Researcher: This site on a bacterial WYL domain-containing protein sets charged loop residues beside hydrophobic side chains. How can an antibody suit both?

The target is: MLPNTIQLISQAIKEKRCIAVRYHDQRQIRVVEPHAVYTDERGELVMDGYQTRGHSASGRPPPFWRPFRMSKITAVSVLKETFQPRVAEGFSANRLKYRSGLVAIVQDSQPAFAYVYPAQTTEIGPHLPDGLRR

The starting Fv is: VH: QVQLVQSGAEVKKPGASVKVSCKASGYTFLDHWMHWVRQAPGQGLEWMGRILPIINITKYAPRLQDRVTMTRDTSTSTVYMELSSLRSEDTAVYYCARGLRLFTKDNKGLDYWGQGTTVTVSS VL: DVVMTQSPLSLPVTLGQPASISCKSSQSLQDDEGINYLNWFQQRPGQSPRRLIYKASNRSSGVPDRFSGSGSGTDFTLKISRVEAEDVGVYYCMQDGKAPFTFGQGTRLEIK

The two are predicted to dock like this:
Amino acid sequence: MLPNTIQLISQAIKEKRCIAVRYHDQRQIRVVEPHAVYTDERGELVMDGYQTRGHSASGRPPPFWRPFRMSKITAVSVLKETFQPRVAEGFSANRLKYRSGLVAIVQDSQPAFAYVYPAQTTEIGPHLPDGLRR
Amino acid sequence: QVQLVQSGAEVKKPGASVKVSCKASGYTFLDHWMHWVRQAPGQGLEWMGRILPIINITKYAPRLQDRVTMTRDTSTSTVYMELSSLRSEDTAVYYCARGLRLFTKDNKGLDYWGQGTTVTVSS
Amino acid sequence: DVVMTQSPLSLPVTLGQPASISCKSSQSLQDDEGINYLNWFQQRPGQSPRRLIYKASNRSSGVPDRFSGSGSGTDFTLKISRVEAEDVGVYYCMQDGKAPFTFGQGTRLEIK
Repeated sequence: MLPNTIQLISQAIKEKRCIAVRYHDQRQIRVVEPHAVYTDERGELVMDGYQTRGHSASGRPPPFWRPFRMSKITAVSVLKETFQPRVAEGFSANRLKYRSGLVAIVQDSQPAFAYVYPAQTTEIGPHLPDGLRR
Repeated sequence: QVQLVQSGAEVKKPGASVKVSCKASGYTFLDHWMHWVRQAPGQGLEWMGRILPIINITKYAPRLQDRVTMTRDTSTSTVYMELSSLRSEDTAVYYCARGLRLFTKDNKGLDYWGQGTTVTVSS
Repeated sequence: DVVMTQSPLSLPVTLGQPASISCKSSQSLQDDEGINYLNWFQQRPGQSPRRLIYKASNRSSGVPDRFSGSGSGTDFTLKISRVEAEDVGVYYCMQDGKAPFTFGQGTRLEIK
């Protein structure tokens, strides 16, 4: 049972801290920059993470983006290592998947939110402290 | 044994609100979705939305999202569905139904249903 | 919204004979792992719905083996191999792959 996993990953997202995860049947550790936790259409929890180190079942070498099914995470530790949101690598808080069932998302002070439209969004941009919608 | 016990029948006037409760027992309340489904007289089933008690996250059917609110009380293992600005077409039997469990591969939602709560909206 | 269409809407059947109900969806219910998010429910007169089948073909616990589900993508079938008197009621298909979850109109099964 990993009810604390939601809280630990959400805390790591808020603090922009890397996490070490064990995933699926694999014993090896992955180091991941957790960017968002959300629910999919079915109600299953997903973490969008930028994996920087560790195991890859597909053989693809890190770094890469991966949607982690939270039901398959068997262990999680929050690391002291921090990260900045991977905007250059394709992260955007404005993705449609983050508009419904969002649990946590990185707060981004990057200029991208300020440049898009100072007048379009009162809730999400230019920058909100918790930035989250339910 | 899993049980979902709902509050009793309600009669309301148009423009009022109704709040239906669903008390859960016999399973881990916090980590299962709870759904609400309604059925107008002589008609089929309509999904209204769902709530996840552990983190209080909701998803509502778009047709109802302006008028429906789902809440929970973790100390009593109870979920609530509130429908505001009632209209005669809201007359229906309202069901709660247990959904998916977090952190499991067992994906069999809507497996247990409450007994239903009749809400009648008439002037 | 995914539209679910059942046929027939009324199904009179002789006791002991087979029955078959069709459900078609306006979009594929199959995910990238091949799982079909289609469920079948039975509602007996005056009762709450009861799930019979989940993921298109898996029988729920306590459901007799005369009930079977089949199909994939957009076309699904519920079969009852030998109809019994207790099978009277309304049968609904439902998709739970995309929110909002949606039901078919229902098929009323009656004994001739």

Modeller: All structures and outcomes here are predictions; none of these antibodies has been made or assayed. Numbering runs sequentially along each chain. Each design is compared with the parent, the best so far.

Researcher: What about heavy I57V + light D96P? Ile57 rests on target Gly101, while Asp96 holds target Arg42 through a salt bridge and a backbone hydrogen bond.

Modeller: The design ranks far lower, with no reliable pose. Proline removes the charge and restricts the backbone, though the valine may contribute too.

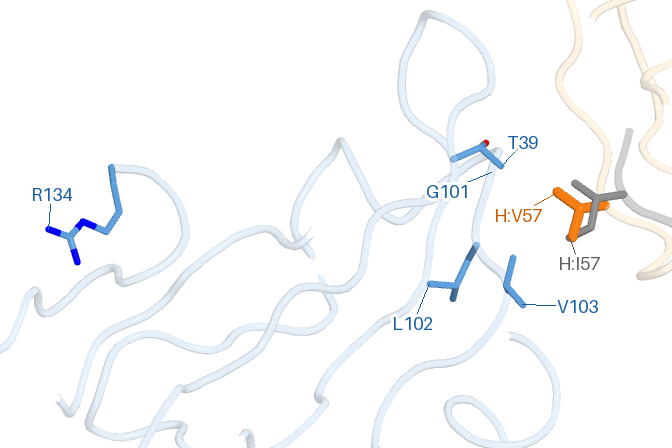
Heavy I57V near target Gly101 and Val103, with the old side chain gray, the new orange and target residues blue. Here and below, any dashes link polar atoms that lie close in one sampled model; the text counts only contacts that most of the models share.

Researcher: And light D96K + G97A? Gly97, next to that salt bridge, only grazes target Glu41 and Arg42.

Modeller: Predicted binding is far weaker, and the pose is uncertain. Lysine plausibly repels the arginine that aspartate attracts.

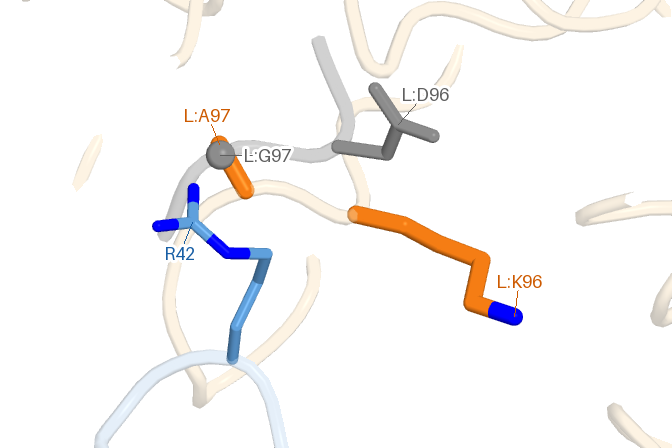
Light D96K + G97A beside target Arg42.

Researcher: Heavy I57E + L100W changes residues touching target Gly101 and Arg42, respectively. What follows?

Modeller: It is predicted to bind much worse. Without a dependable pose, I can only suspect the cost of burying a charge or accommodating a large ring.

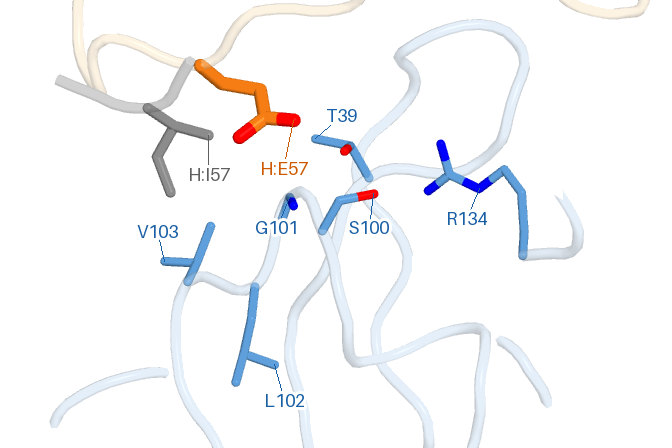
Heavy I57E near target Ser100 and Gly101.

Researcher: Heavy L102D + N107R? Leu102 lies against target Leu45, and Asn107 skims target Arg42 and Glu44.

Modeller: Far inferior by the score, with no settled placement. Aspartate probably suits the leucine contact poorly, and the added arginine could repel Arg42.

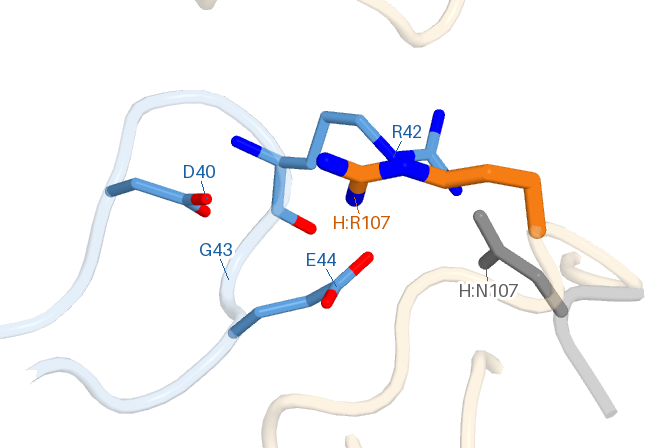
Heavy N107R overlaid on the parent's pose, near target Arg42 and Glu44.

Researcher: Take heavy N56G + light D96E. Asn56 has no steady contact, and Asp96 pairs with target Arg42.

Modeller: This ranks far lower and lacks a trustworthy pose. Keeping the charge is insufficient here: glutamate may reach too far, or glycine may loosen its loop.

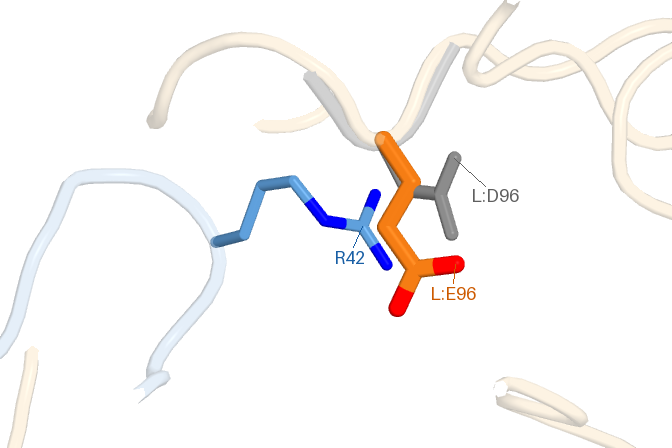
Light D96E overlaid on the parent's pose, beside target Arg42.

Researcher: How about heavy D31F + I57D? Asp31 has no regular partner, whereas Ile57 meets target Gly101.

Modeller: The pair is predicted to diminish binding greatly, leaving the pose unresolved. Heavy position 57 may prefer a nonpolar side chain, but neither replacement is isolated.

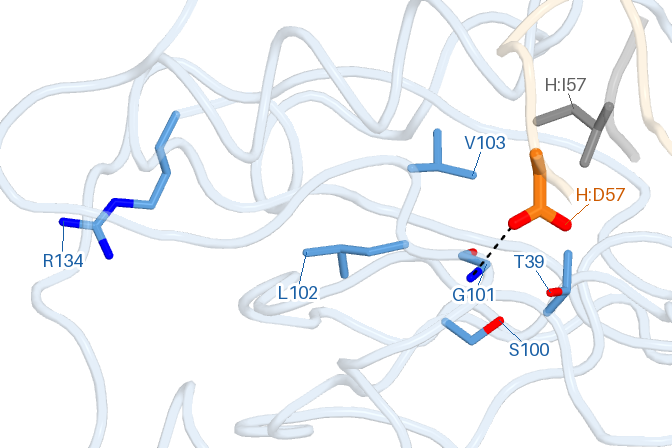
Heavy I57D near target Gly101 and Val103.

Researcher: Heavy M34I + L102V? Met34 makes no consistent target contact, and Leu102 touches target Leu45.

Modeller: It is predicted to bind better and becomes the parent. Val102 keeps the Leu45 contact, and Ile34 stays off the interface. The smaller valine may fit more neatly, or isoleucine may support its loop; the contacts don't say.

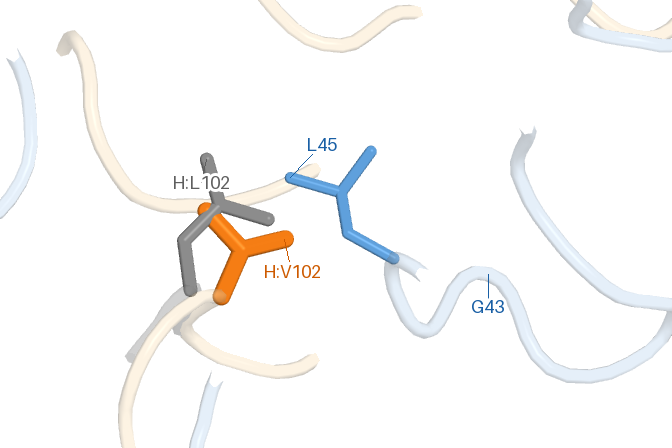
Heavy L102V near target Gly43 and Leu45, with the old binder overlaid on the new pose.

Researcher: What of heavy L100P + light D96N? Leu100 now just brushes target Arg42, Gly43 and Glu44, while Asp96 retains its salt bridge.

Modeller: Predicted binding is much weaker, without a credible pose. Asparagine gives up the charge, and proline could distort heavy CDR3.

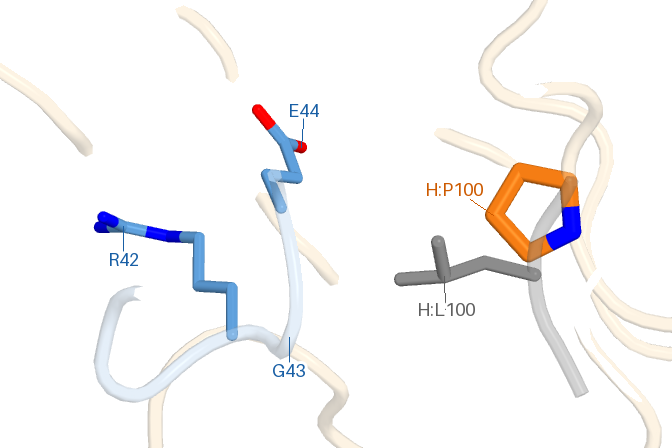
Heavy L100P near target Arg42, Gly43 and Glu44.

Researcher: Heavy R50K + V102N? Arg50 hydrogen-bonds to the backbone of target Asp40 and Glu41, and Val102 sits against target Leu45.

Modeller: It ranks far lower, with placement uncertain. Like aspartate earlier, asparagine may be too polar for Leu45. Lysine's share is unclear.

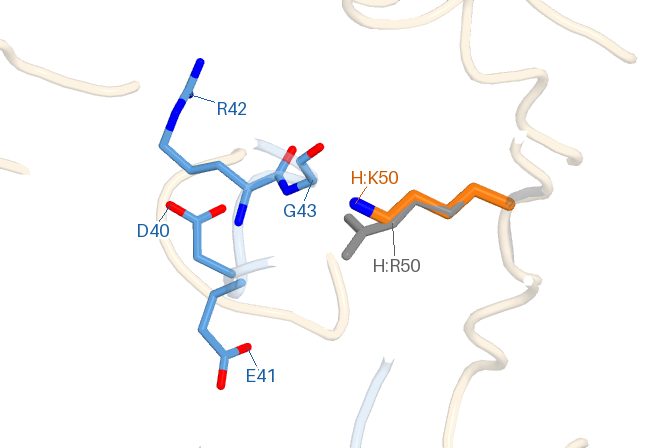
Heavy R50K overlaid on the parent's pose, near target Asp40 and Glu41.

Researcher: Consider heavy N107L + light Y37E. Asn107 has no stable contact in this parent; Tyr37 leans on target Arg42.

Modeller: That is far inferior by the score, and no reliable pose emerges. An acid might attract arginine, but it probably cannot substitute for the ring's broad packing surface.

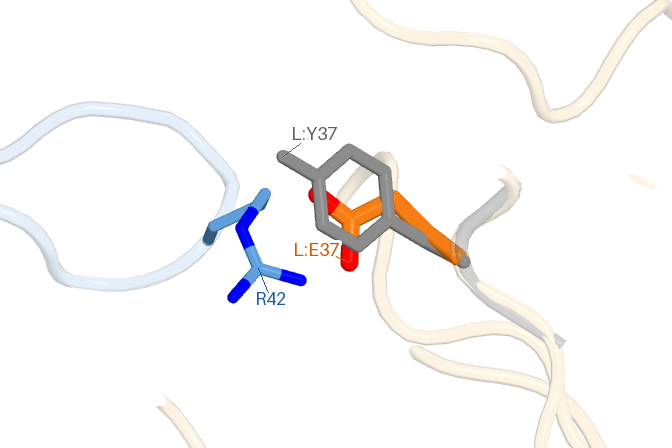
Light Y37E overlaid on the parent's pose, beside target Arg42.

Researcher: And heavy F103Y + light A99Y? Phe103 contacts target Ile6 and Leu45, while Ala99's backbone hydrogen-bonds to target Glu41.

Modeller: It is predicted to bind far worse. The pose shifts: Tyr103 meets target Met1 instead, and Tyr99 touches Glu41 without the hydrogen bond. Heavy Ile55 gains target Val103, but heavy Arg50 loses target Asp40. The hydrophobic patch may tolerate Tyr103's hydroxyl poorly, though either replacement could be responsible.

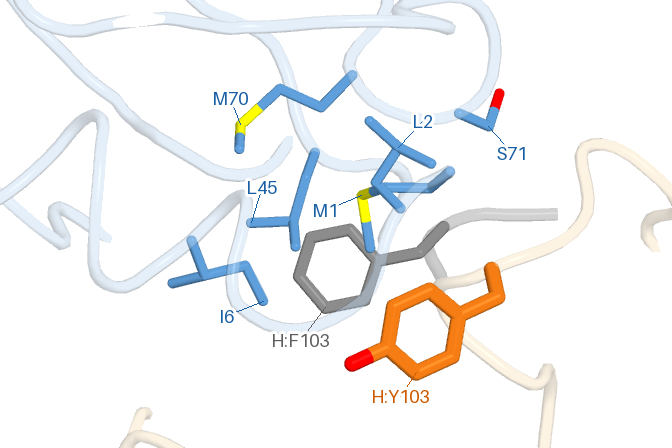
Heavy F103Y among target Met1, Ile6 and Leu45.

Researcher: Light D96W + G97D? Asp96 still bonds to target Arg42, and Gly97 hardly reaches it or target Glu41.

Modeller: This ranks higher, and both replacements carry forward. Trp96 lies against Arg42 while Asp97 takes over the salt bridge. Light Lys98 gains contact with Glu41, although heavy Phe103 loses target Leu45. Arginine's flat, charged end suits both a ring and a carboxylate, which may explain why Asp96 can go in this combination.

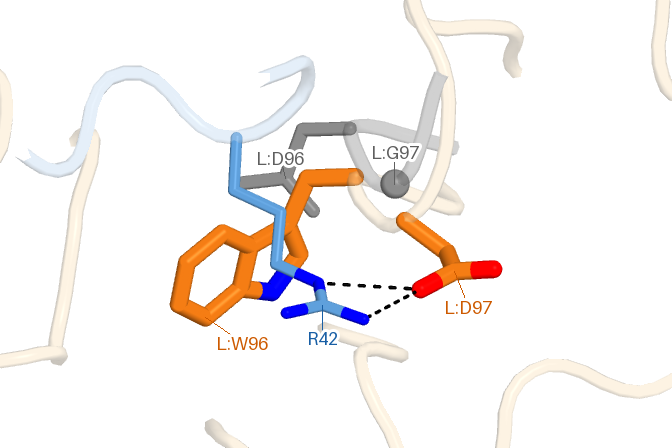
Light D96W + G97D beside target Arg42.

Researcher: What about heavy I55Y + K108T? Ile55 touches target Ile6 and Val103; Lys108 has no persistent contact.

Modeller: The pair is predicted to boost binding and gives the new parent. Tyr55 keeps both partners, the pose shifts, and heavy Phe103 regains target Leu45. The ring may fill this hydrophobic surface better, though Thr108 could act indirectly.

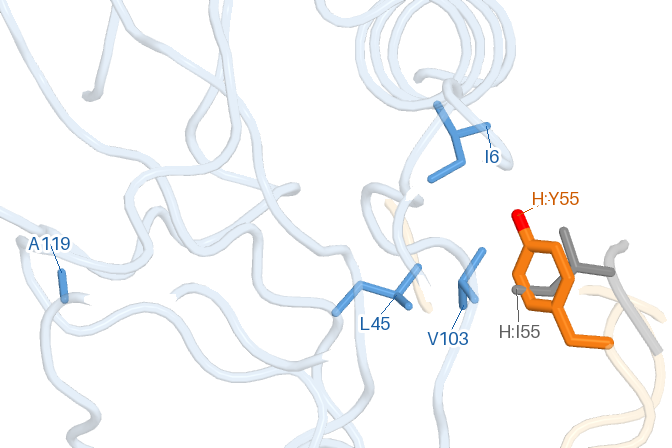
Heavy I55Y near target Ile6, Leu45 and Val103.

Researcher: Heavy L100R + light D97A? Leu100 grazes target Arg42 through Glu44, and Asp97 forms the Arg42 salt bridge.

Modeller: Predicted binding is weaker. Arg100 hydrogen-bonds to target Gly43's backbone and rests on Glu44, but Ala97 scarcely meets the target. Losing the salt bridge probably outweighs those gains.

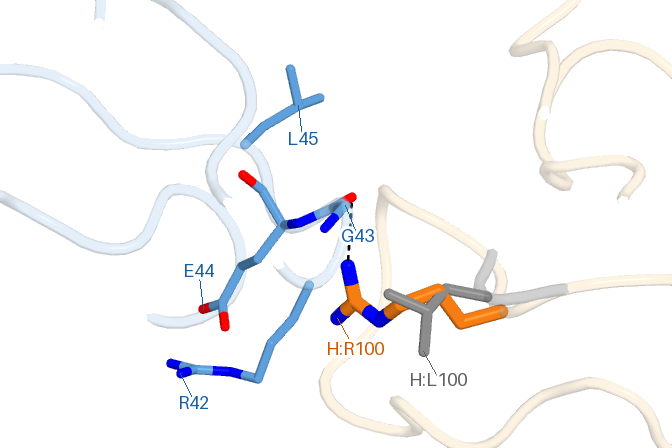
Heavy L100R near target Gly43 and Glu44.

Researcher: How does heavy W33Q + light D31E fare? Trp33 covers target Thr39 and Gly43, hydrogen-bonding to the latter's backbone. Light Asp31 forms a salt bridge with target Arg69.

Modeller: It ranks far lower. Gln33 bonds to the backbone of target Arg42 and Gly43, but the ring's packing disappears. Light Glu31 and Glu33 both miss Arg69, heavy Arg50 loses target Glu41, and heavy Phe103 loses target Leu45. New contacts from heavy Leu100 and light Asp97 apparently cannot compensate.

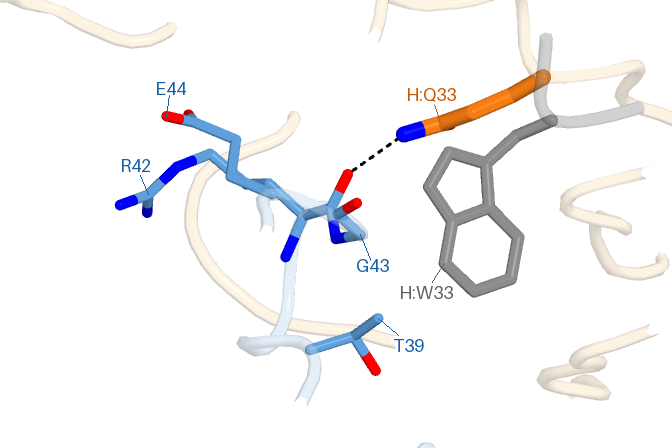
Heavy W33Q near target Thr39, Arg42 and Gly43.

Researcher: Heavy D31V + R50N? This Asp31 has no steady partner, while Arg50 bonds to the backbone of target Asp40 and Glu41.

Modeller: It ranks about the same, so the parent stays. Neither new residue holds the target, but heavy Lys59 gains hydrogen bonds to target Thr39 and Asp40, perhaps making up for the arginine.

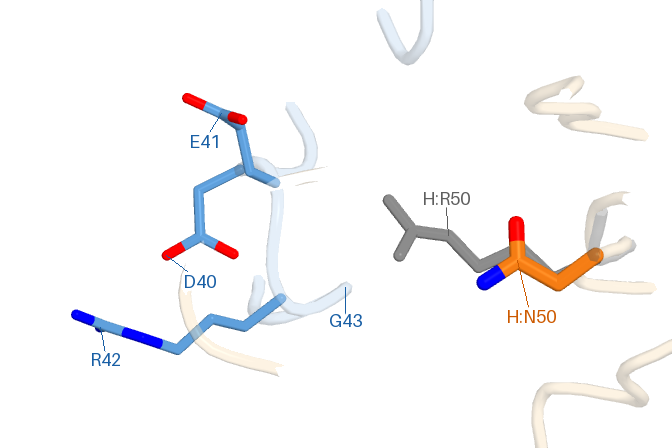
Heavy R50N near target Asp40 and Glu41.

Researcher: And heavy L100N + light K98Y? Leu100 skims target Arg42 through Glu44, and Lys98 now only brushes target Glu41.

Modeller: It is predicted to bind worse. Both new residues remain marginal contacts, and light Trp96 loses its packing against Arg42. These peripheral positions may help align that ring.

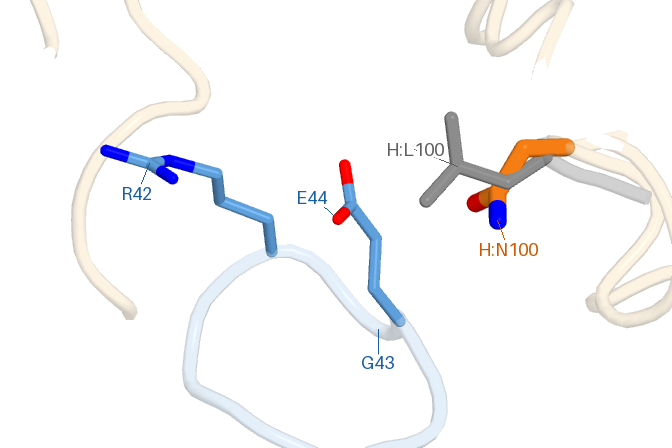
Heavy L100N near target Arg42, Gly43 and Glu44.

Researcher: Which design is best overall?

Modeller: The one carrying heavy M34I + I55Y + L102V + K108T and light D96W + G97D. It ranks far higher than the start, with a confidently predicted interface.

Its sequence is: VH: QVQLVQSGAEVKKPGASVKVSCKASGYTFLDHWIHWVRQAPGQGLEWMGRILPIYNITKYAPRLQDRVTMTRDTSTSTVYMELSSLRSEDTAVYYCARGLRVFTKDNTGLDYWGQGTTVTVSS VL: DVVMTQSPLSLPVTLGQPASISCKSSQSLQDDEGINYLNWFQQRPGQSPRRLIYKASNRSSGVPDRFSGSGSGTDFTLKISRVEAEDVGVYYCMQWDKAPFTFGQGTRLEIK

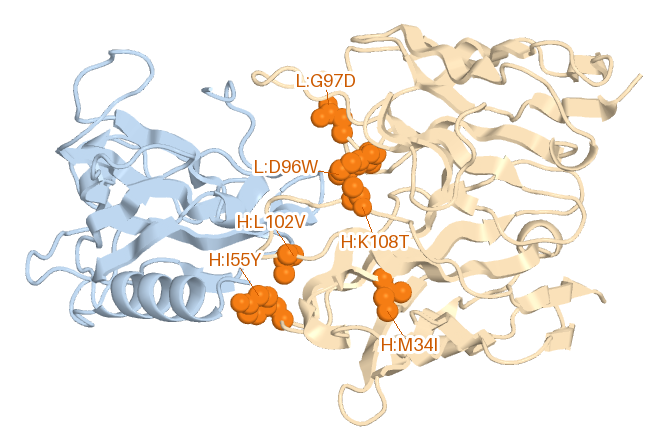
The final complex, with the target pale blue, the binder pale orange and side chains differing from the start as orange spheres.

Researcher: So what does this target want from a binder?

Modeller: The predictions favor surrounding target Arg42 with aromatic rings, from light Tyr37, Trp96 and Phe101, plus an acid, light Asp97. Further acids, light Asp31 and Glu33, pair with target Arg69, and Glu33 also reaches target Lys72.

They also favor hydrophobic packing from heavy Tyr55, Val102 and Phe103 across target Ile6, Leu45 and Val103, with heavy Ile57 on target Gly101. Heavy Trp33 supplies both a ring and a hydrogen bond at target Gly43, whereas heavy Arg50's hydrogen bonds appear replaceable.

They argue against leaving Arg42 without a well-placed acid, removing the rings at heavy 33 or light 37, and adding polarity at heavy 57, 102 or 103. Because the replacements come in pairs, each single-position preference remains an inference.